User: This nanobody is designed against a DUF3168 domain-containing protein from Betaproteobacteria. How does it sit on its target?

Target: MIQQDLFAALAGVAGGRVYPNVAPNNVQKPYVVYARVSSAPENTLADGAPIENTRLQVDCFDITYAAAVALAETVKAAMKSSAITHVLLLEQDQFEPEALLHRVILDFSIWN

Starting nanobody: EVQLVESGGGLVQAGGSLRLSCVASGISISSDILAWYRQPPGNERDWVATIWDDFGAYADSVKGRFTVSRDNAKNTLYLQMNSLEPEDTATYYCWDMTNNIWGQGTLVTVSS

Co-folded model of the target and the binder:
């Protein structure tokens, strides 16, 4: 299942501080949160052998901008070395003022 | 009141095996993301393995030798360590990542 494949690909980034959906309060930095944003079946033409398209958002958090960018690069590398067919659709930088954290958002399209 | 308590550490010869246990009290861990970390003498804590539901992920240094598992009826996380090497010498900690609770650690010493 795609959840197992994503978990296996990403579990080691950020020193293992990788969370599906939501991180707890007071988590040590850096950390990564990922969520499946959507999942839709896509049929191939022959025999109706469906491929599912999943949109994955990965948020990379650290206390400095450079460190958050570096964390995002490790996520990209982990995805690239996995067997998951994917394309990076968007990379966006943000700052979270309430948490005082830099956030790099990676939006992947994944086929499984 | 909420505790994670590790046990099963000790002195073992290279090539040997140990099974570590982490018993939770005051909280159910049945739906939690759980991890093992280790801290070699004089070093920072390093990620070893994480379990989410039935899915395990492992650091490269332990793949094929270590197995993470849990028994929800016993509210216990396990780490089976085989083919131990002197480099595995460390204090091993369990971590409930969902609730952000650490155990106190159990020492594993692997002699050559």
């Amino acid at each position: 299942m795609i959840q197992q494949d994503l978990f296996a690909a990403l579990a080691g980034v950020a020193g293992g501080r990788v969370y599906p959906n939501v991180a707890p309060n007071n988590v040590q930095k850096p950390y990564v949160v990922y969520a499946r944003v959507s999942s839709a079946p896509e049929n191939t033409l022959a025999d109706g052998a469906p491929i599912e398209n999943t949109r994955l958002q990965v948020d990379c958090f650290d206390i400095t901008y450079a460190a958050a960018v570096a964390l995002a690069e490790t996520v990209k590398a982990a995805m690239k070395s996995s067997a998951i067919t994917h394309v990076l659709l968007l990379e966006q930088d943000q700052f979270e003022p309430e948490a005082l954290l830099h956030r790099v958002i990676l939006d992947f399209s994944i086929w499984n | 009141e909420v505790q994670l308590v590790e046990s099963g550490g000790g002195l073992v010869q290279a090539g040997g095996s140990l099974r570590l246990s982490c018993v939770a009290s005051g909280i159910s861990i049945s739906s939690d993301i759980l991890a093992w970390y280790r801290q070699p003498p004089g070093n920072e804590r390093d990620w070893v393995a994480t379990i989410w539901d039935d899915f395990g992920a492992y650091a490269d240094s332990v793949k094929g030798r270590f197995t993470v598992s849990r028994d929800n009826a016993k509210n216990t996380l396990y780490l089976q360590m085989n083919s131990l090497e002197p480099e595995d010498t460390a204090t091993y900690y369990c971590w409930d990542m969902t609730n952000n609770i650490w155990g106190q650690g159990t020492l594993v010493t692997v002699s050559s």

Expert: Numbered sequentially along each chain, the nanobody's CDR2 residues Thr50, Trp52, Phe55 and Ala57 gather around Phe7 on a target helix. Framework Trp47 covers the target's Ala11, Gly12 and Gly16, while Tyr37 hydrogen-bonds to its Gly15 backbone. Ile33 of CDR1 meets target Pro20, and CDR3 reaches from target Arg17 to Asn26. All structures and binding changes here are computed, with none measured.

User: With that as the baseline, what about glutamine in place of Met97 and glutamate in place of Thr98?

Expert: In CDR3, Met97 rests on the target's Tyr19 and Thr98 grazes its Pro24. The pair comes out far behind in the prediction, with no reliable pose. Losing nonpolar contact or adding charge could be responsible, but the edits cannot be separated.

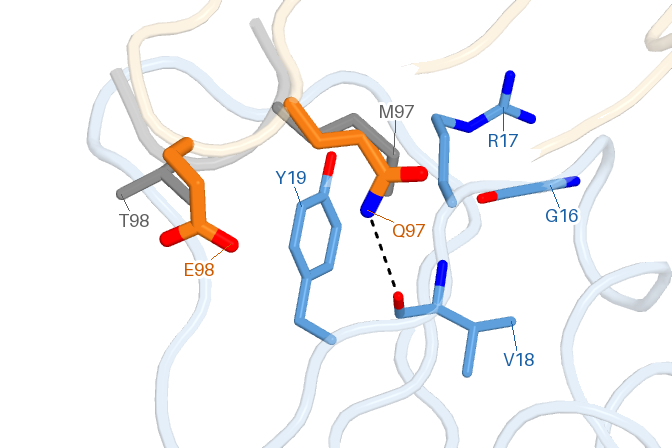
Glutamine at 97 and glutamate at 98 near target Gly16 to Tyr19, with old side chains gray, new ones orange and target residues blue. Here and below, any dashes link polar atoms that lie close in one sampled model; the text counts only contacts that most of the models share.

User: And glutamate in place of Trp52?

Expert: Trp52 lies against the target's Phe7 and Pro20. The prediction puts this edit far behind, and its placement is uncertain. A carboxylate probably pays heavily to shed water beside those nonpolar rings.

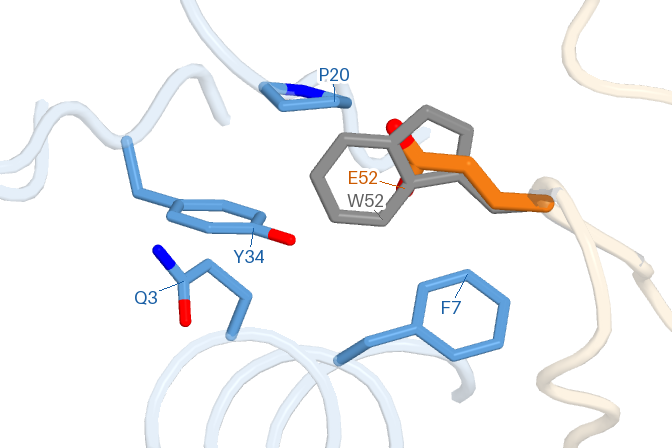
Glutamate at 52, overlaid on the baseline pose, with target Gln3, Phe7, Pro20 and Tyr34.

User: How does arginine in place of Asn100 fare?

Expert: Asn100, in CDR3, touches target Pro24 and hydrogen-bonds to the backbone of Asn25 and Asn26. Arginine comes out well behind, without a dependable pose. It may be too long to reproduce those close bonds.

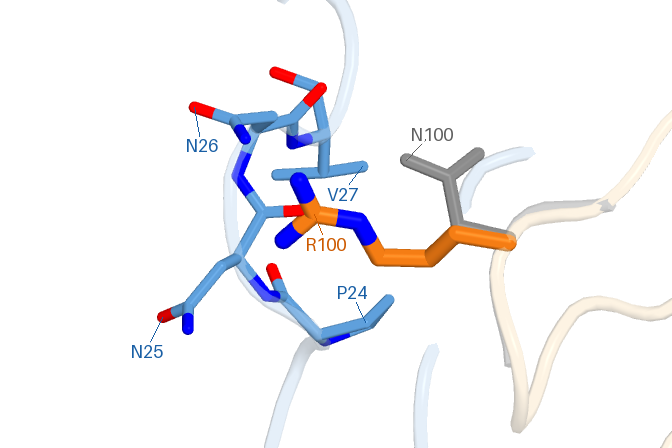
Arginine at 100, overlaid on the baseline pose, with target Pro24 to Val27.

User: What about aspartate in place of Ala57?

Expert: Ala57 sets its methyl against target Phe7. This step falls far behind, and the model cannot settle on a binding position. The spot may tolerate neither charge nor extra bulk.

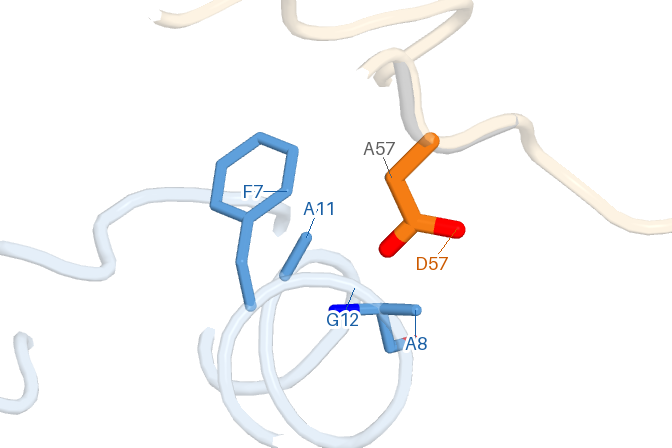
Aspartate at 57, overlaid on the baseline pose, with target Phe7, Ala8, Ala11 and Gly12.

User: Does leucine in place of Thr50 help?

Expert: Thr50 also contacts target Phe7. Leucine lands far behind in the prediction, with no trustworthy pose. Although hydrophobic, it reaches farther than threonine and may crowd the helix.

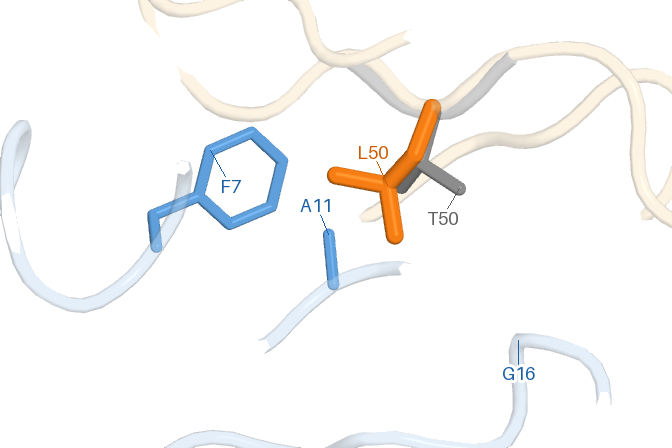
Leucine at 50, overlaid on the baseline pose, with target Phe7, Ala11 and Gly16.

User: And proline in place of Ile51?

Expert: Ile51 only brushes target Phe7. The variant comes out a long way behind and has no convincing placement. Proline removes a backbone NH and might distort the strand that positions the neighboring CDR2 residues.

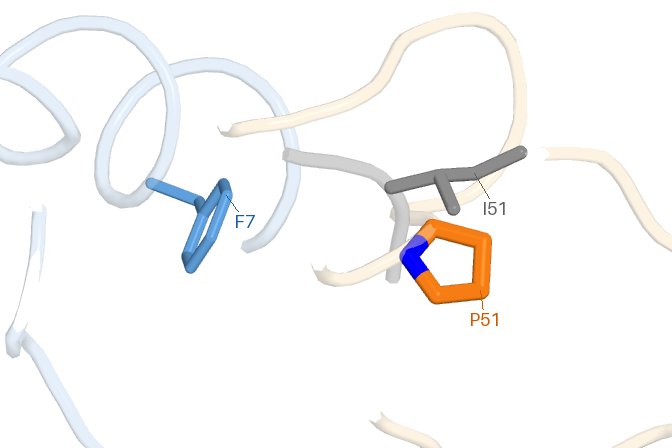
Proline at 51 with target Phe7.

User: What happens with glutamine in place of Phe55?

Expert: Phe55 leans on the target's Gln4 and Phe7. Predicted binding falls far behind, leaving the pose unresolved. A flexible amide is probably a poor substitute for a broad ring against the helix.

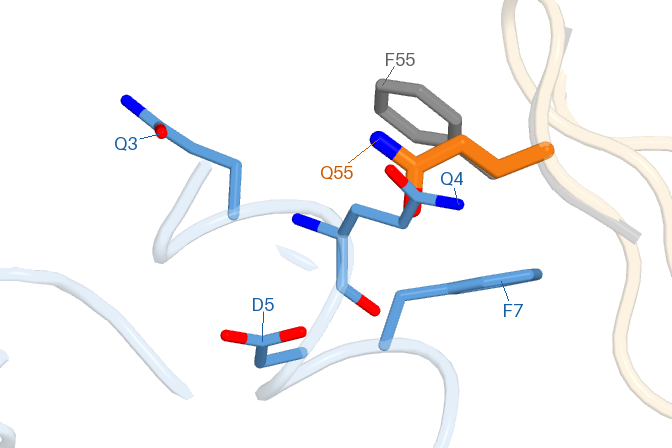
Glutamine at 55, overlaid on the baseline pose, with target Gln3, Gln4, Asp5 and Phe7.

User: How about glycine in place of Asn100?

Expert: This removes the side chain beside the target's Pro24 to Asn26 loop. It comes out far behind, and glycine keeps no consistent contact. Together with arginine's result, that suggests asparagine's reach and hydrogen bonding suit this loop.

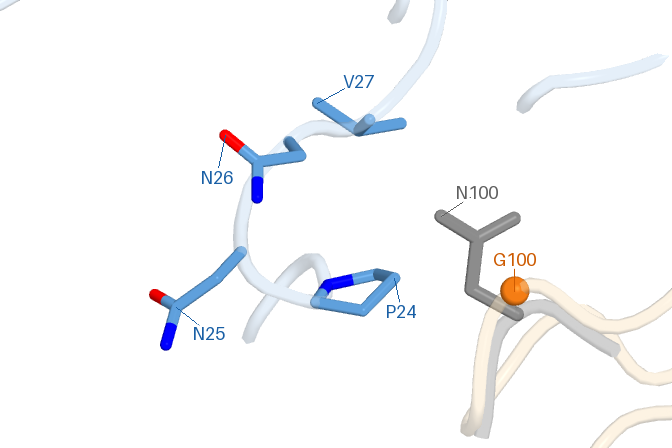
Glycine at 100 with target Pro24 to Val27.

User: And methionine in place of Ala57?

Expert: The alanine on target Phe7 gives way to a long, uncharged side chain. The prediction leaves it far behind, with no secure pose. Since aspartate also loses, limited room is a plausible shared cause.

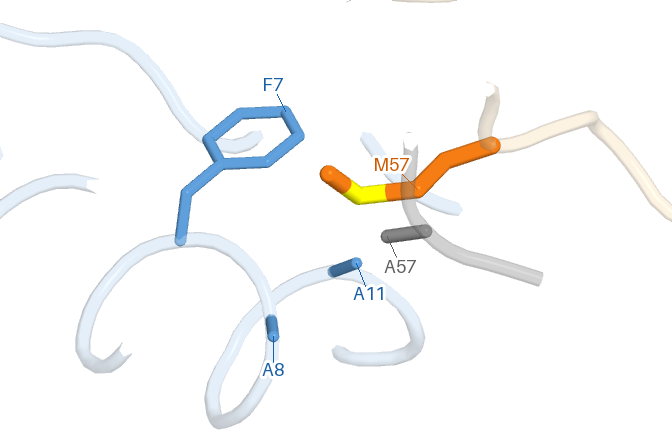
Methionine at 57 with target Phe7, Ala8 and Ala11.

User: What does valine in place of Trp95 do?

Expert: Trp95, in CDR3, presses against target Arg17. Valine comes out ahead in the prediction and joins the baseline. It makes no lasting target contact itself. The binder's Trp52 gains target Gln3 but loses Pro20, and Tyr37 stops packing against Gly15 while keeping its hydrogen bond. Removing bulk may let the nanobody settle differently, though the contacts alone do not explain the gain.

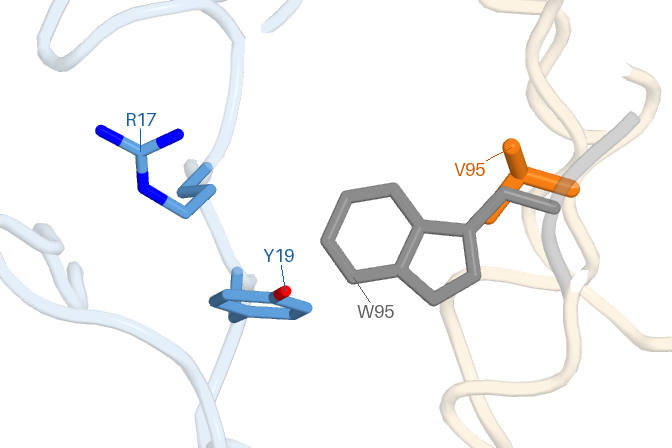
Valine at 95 with target Arg17 and Tyr19.

User: On that baseline, what about glycine in place of Phe55?

Expert: Phe55 now rests mainly on target Gln4. Glycine comes out far behind, and no clear pose emerges. It leaves nothing to cover the helix and may also loosen CDR2.

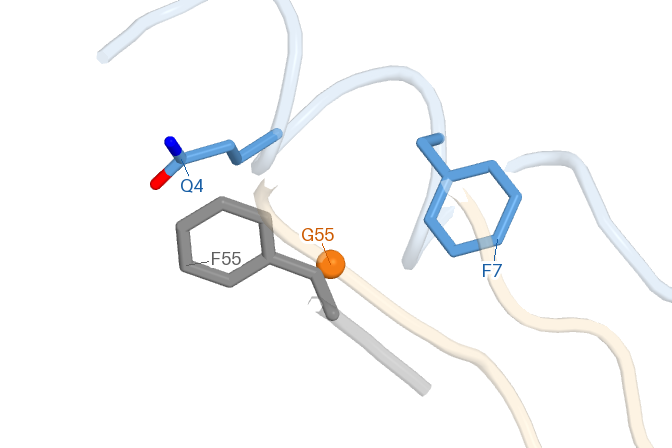
Glycine at 55, overlaid on the baseline pose, with target Gln4 and Phe7.

User: And glutamine in place of Phe55, now that Val95 is present?

Expert: The same ring on target Gln4 is removed. Again the prediction puts glutamine far behind, with its placement in doubt. The ring appears to matter in both backgrounds.

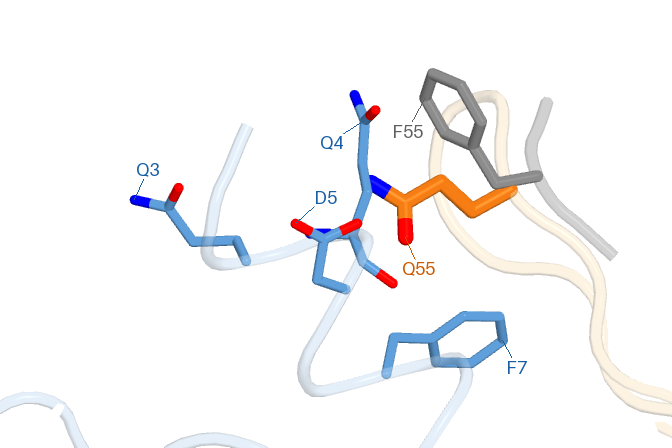
Glutamine at 55 in the Val95 design, overlaid on the baseline pose, with target Gln3, Gln4, Asp5 and Phe7.

User: How does methionine in place of Trp52 do?

Expert: Trp52 currently touches the target's Gln3 and Phe7. This step comes out ahead, so Met52 is carried forward. It keeps Phe7 and gives up Gln3. Given glutamate's earlier loss, the position seems to need nonpolar character, which a flexible chain may supply with a better fit.

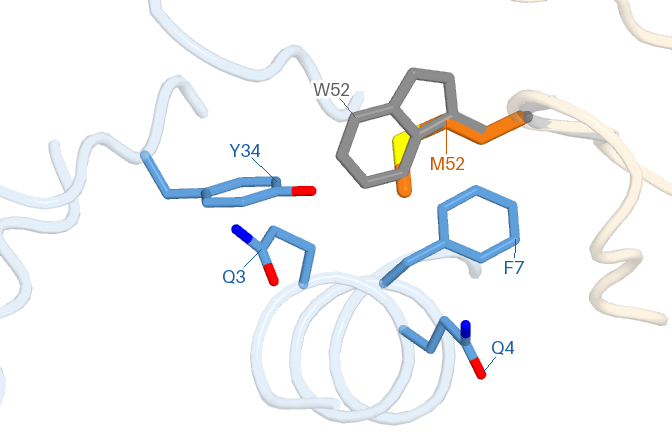
Methionine at 52 with target Gln3, Gln4, Phe7 and Tyr34.

User: What about proline in place of Thr50 with lysine in place of Met97?

Expert: Thr50 sits on target Phe7, and Met97 on target Tyr19. Together the edits come out ahead in the prediction, and both enter the baseline. Pro50 retains Phe7, while Lys97 retains Tyr19 and hydrogen-bonds to the backbone of target Gly16 and Val18. Elsewhere, the binder's Ile33 reaches Phe7, Met52 reaches Gln3 and Tyr37 bonds to the Gly16 backbone, though Asn100 loses its bond to Asn25.

Proline is compact where leucine may crowd, and lysine offers a nonpolar stem with a tip suited to backbone carbonyls. Either edit, or both, could account for the gain.

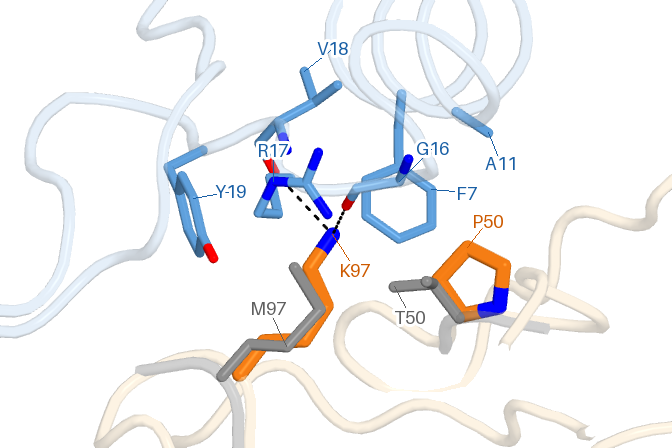
Proline at 50 and lysine at 97 with target Phe7, Ala11 and Gly16 to Tyr19.

User: And asparagine in place of Lys97 with aspartate in place of Asn99?

Expert: Lys97 holds those backbone bonds and lies on target Tyr19, whereas Asn99 just skims target Pro24. The combination comes out far behind. Asn97 keeps Tyr19 but lacks the bonds, and Asp99 remains peripheral. The binder's Tyr37 loses its bond to Gly15, although Asn100 regains Asn25. Asparagine may be too short at 97, but the added negative charge could also contribute.

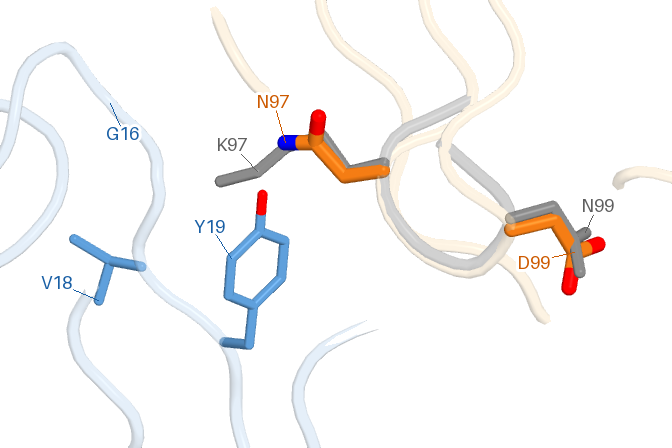
Asparagine at 97 and aspartate at 99 with target Gly16, Val18 and Tyr19.

User: What about tyrosine in place of Phe55?

Expert: Here Phe55 covers the target's Gln4, Phe7 and Ala8. Tyrosine comes out about level in the prediction, so the baseline stands. It touches the same residues, suggesting that the ring does the work and the hydroxyl adds little.

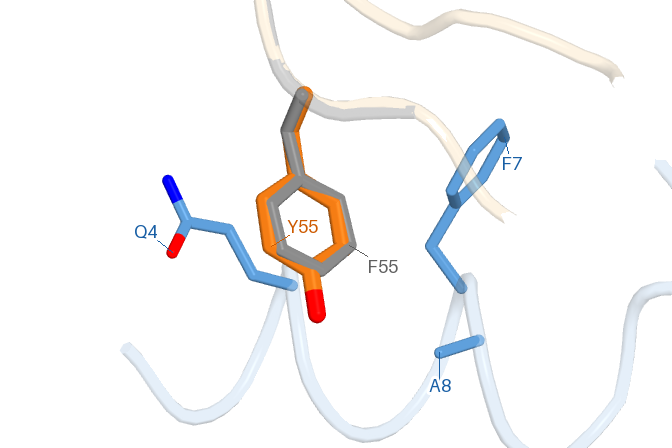
Tyrosine at 55 with target Gln4, Phe7 and Ala8.

User: Which design is best overall?

Expert: The one with Pro50, Met52, Val95 and Lys97. It comes out far ahead of the start in the prediction, with a confidently modelled interface.

Final nanobody: EVQLVESGGGLVQAGGSLRLSCVASGISISSDILAWYRQPPGNERDWVAPIMDDFGAYADSVKGRFTVSRDNAKNTLYLQMNSLEPEDTATYYCVDKTNNIWGQGTLVTVSS

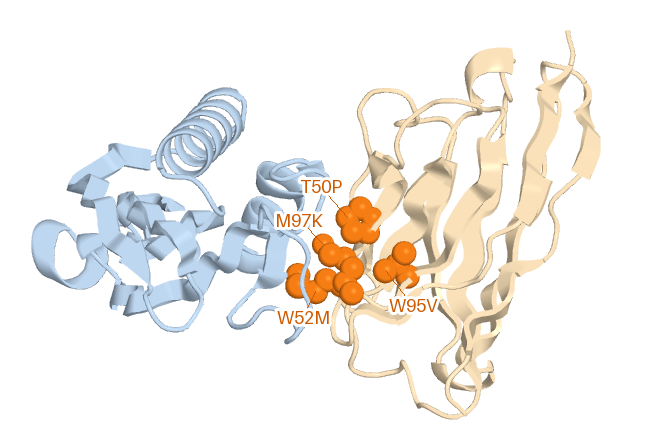
The final complex, with the target pale blue, the binder pale orange and side chains that differ from the start as orange spheres.

User: So what does this target want from a binder?

Expert: The predictions favor closely fitted, largely nonpolar packing around its Phe7. On the binder, that means compact residues at 50 and 57, methionine at 52 and an aromatic ring at 55, supported by Ile33 and Trp47.

Beyond the helix, they favor hydrogen bonds to the target's backbone: Tyr37 to Gly15 and Gly16, Asn100 to Asn26, and Lys97 to Gly16 and Val18, though lysine is only assessed alongside Pro50. At 95, valine is preferred to tryptophan.

They argue against acidic residues at 52 or 57, long side chains at 50 or 57, proline at 51, losing the ring at 55, and arginine or glycine at 100. Both paired edits that put an amide at 97 and an acid nearby also fare poorly.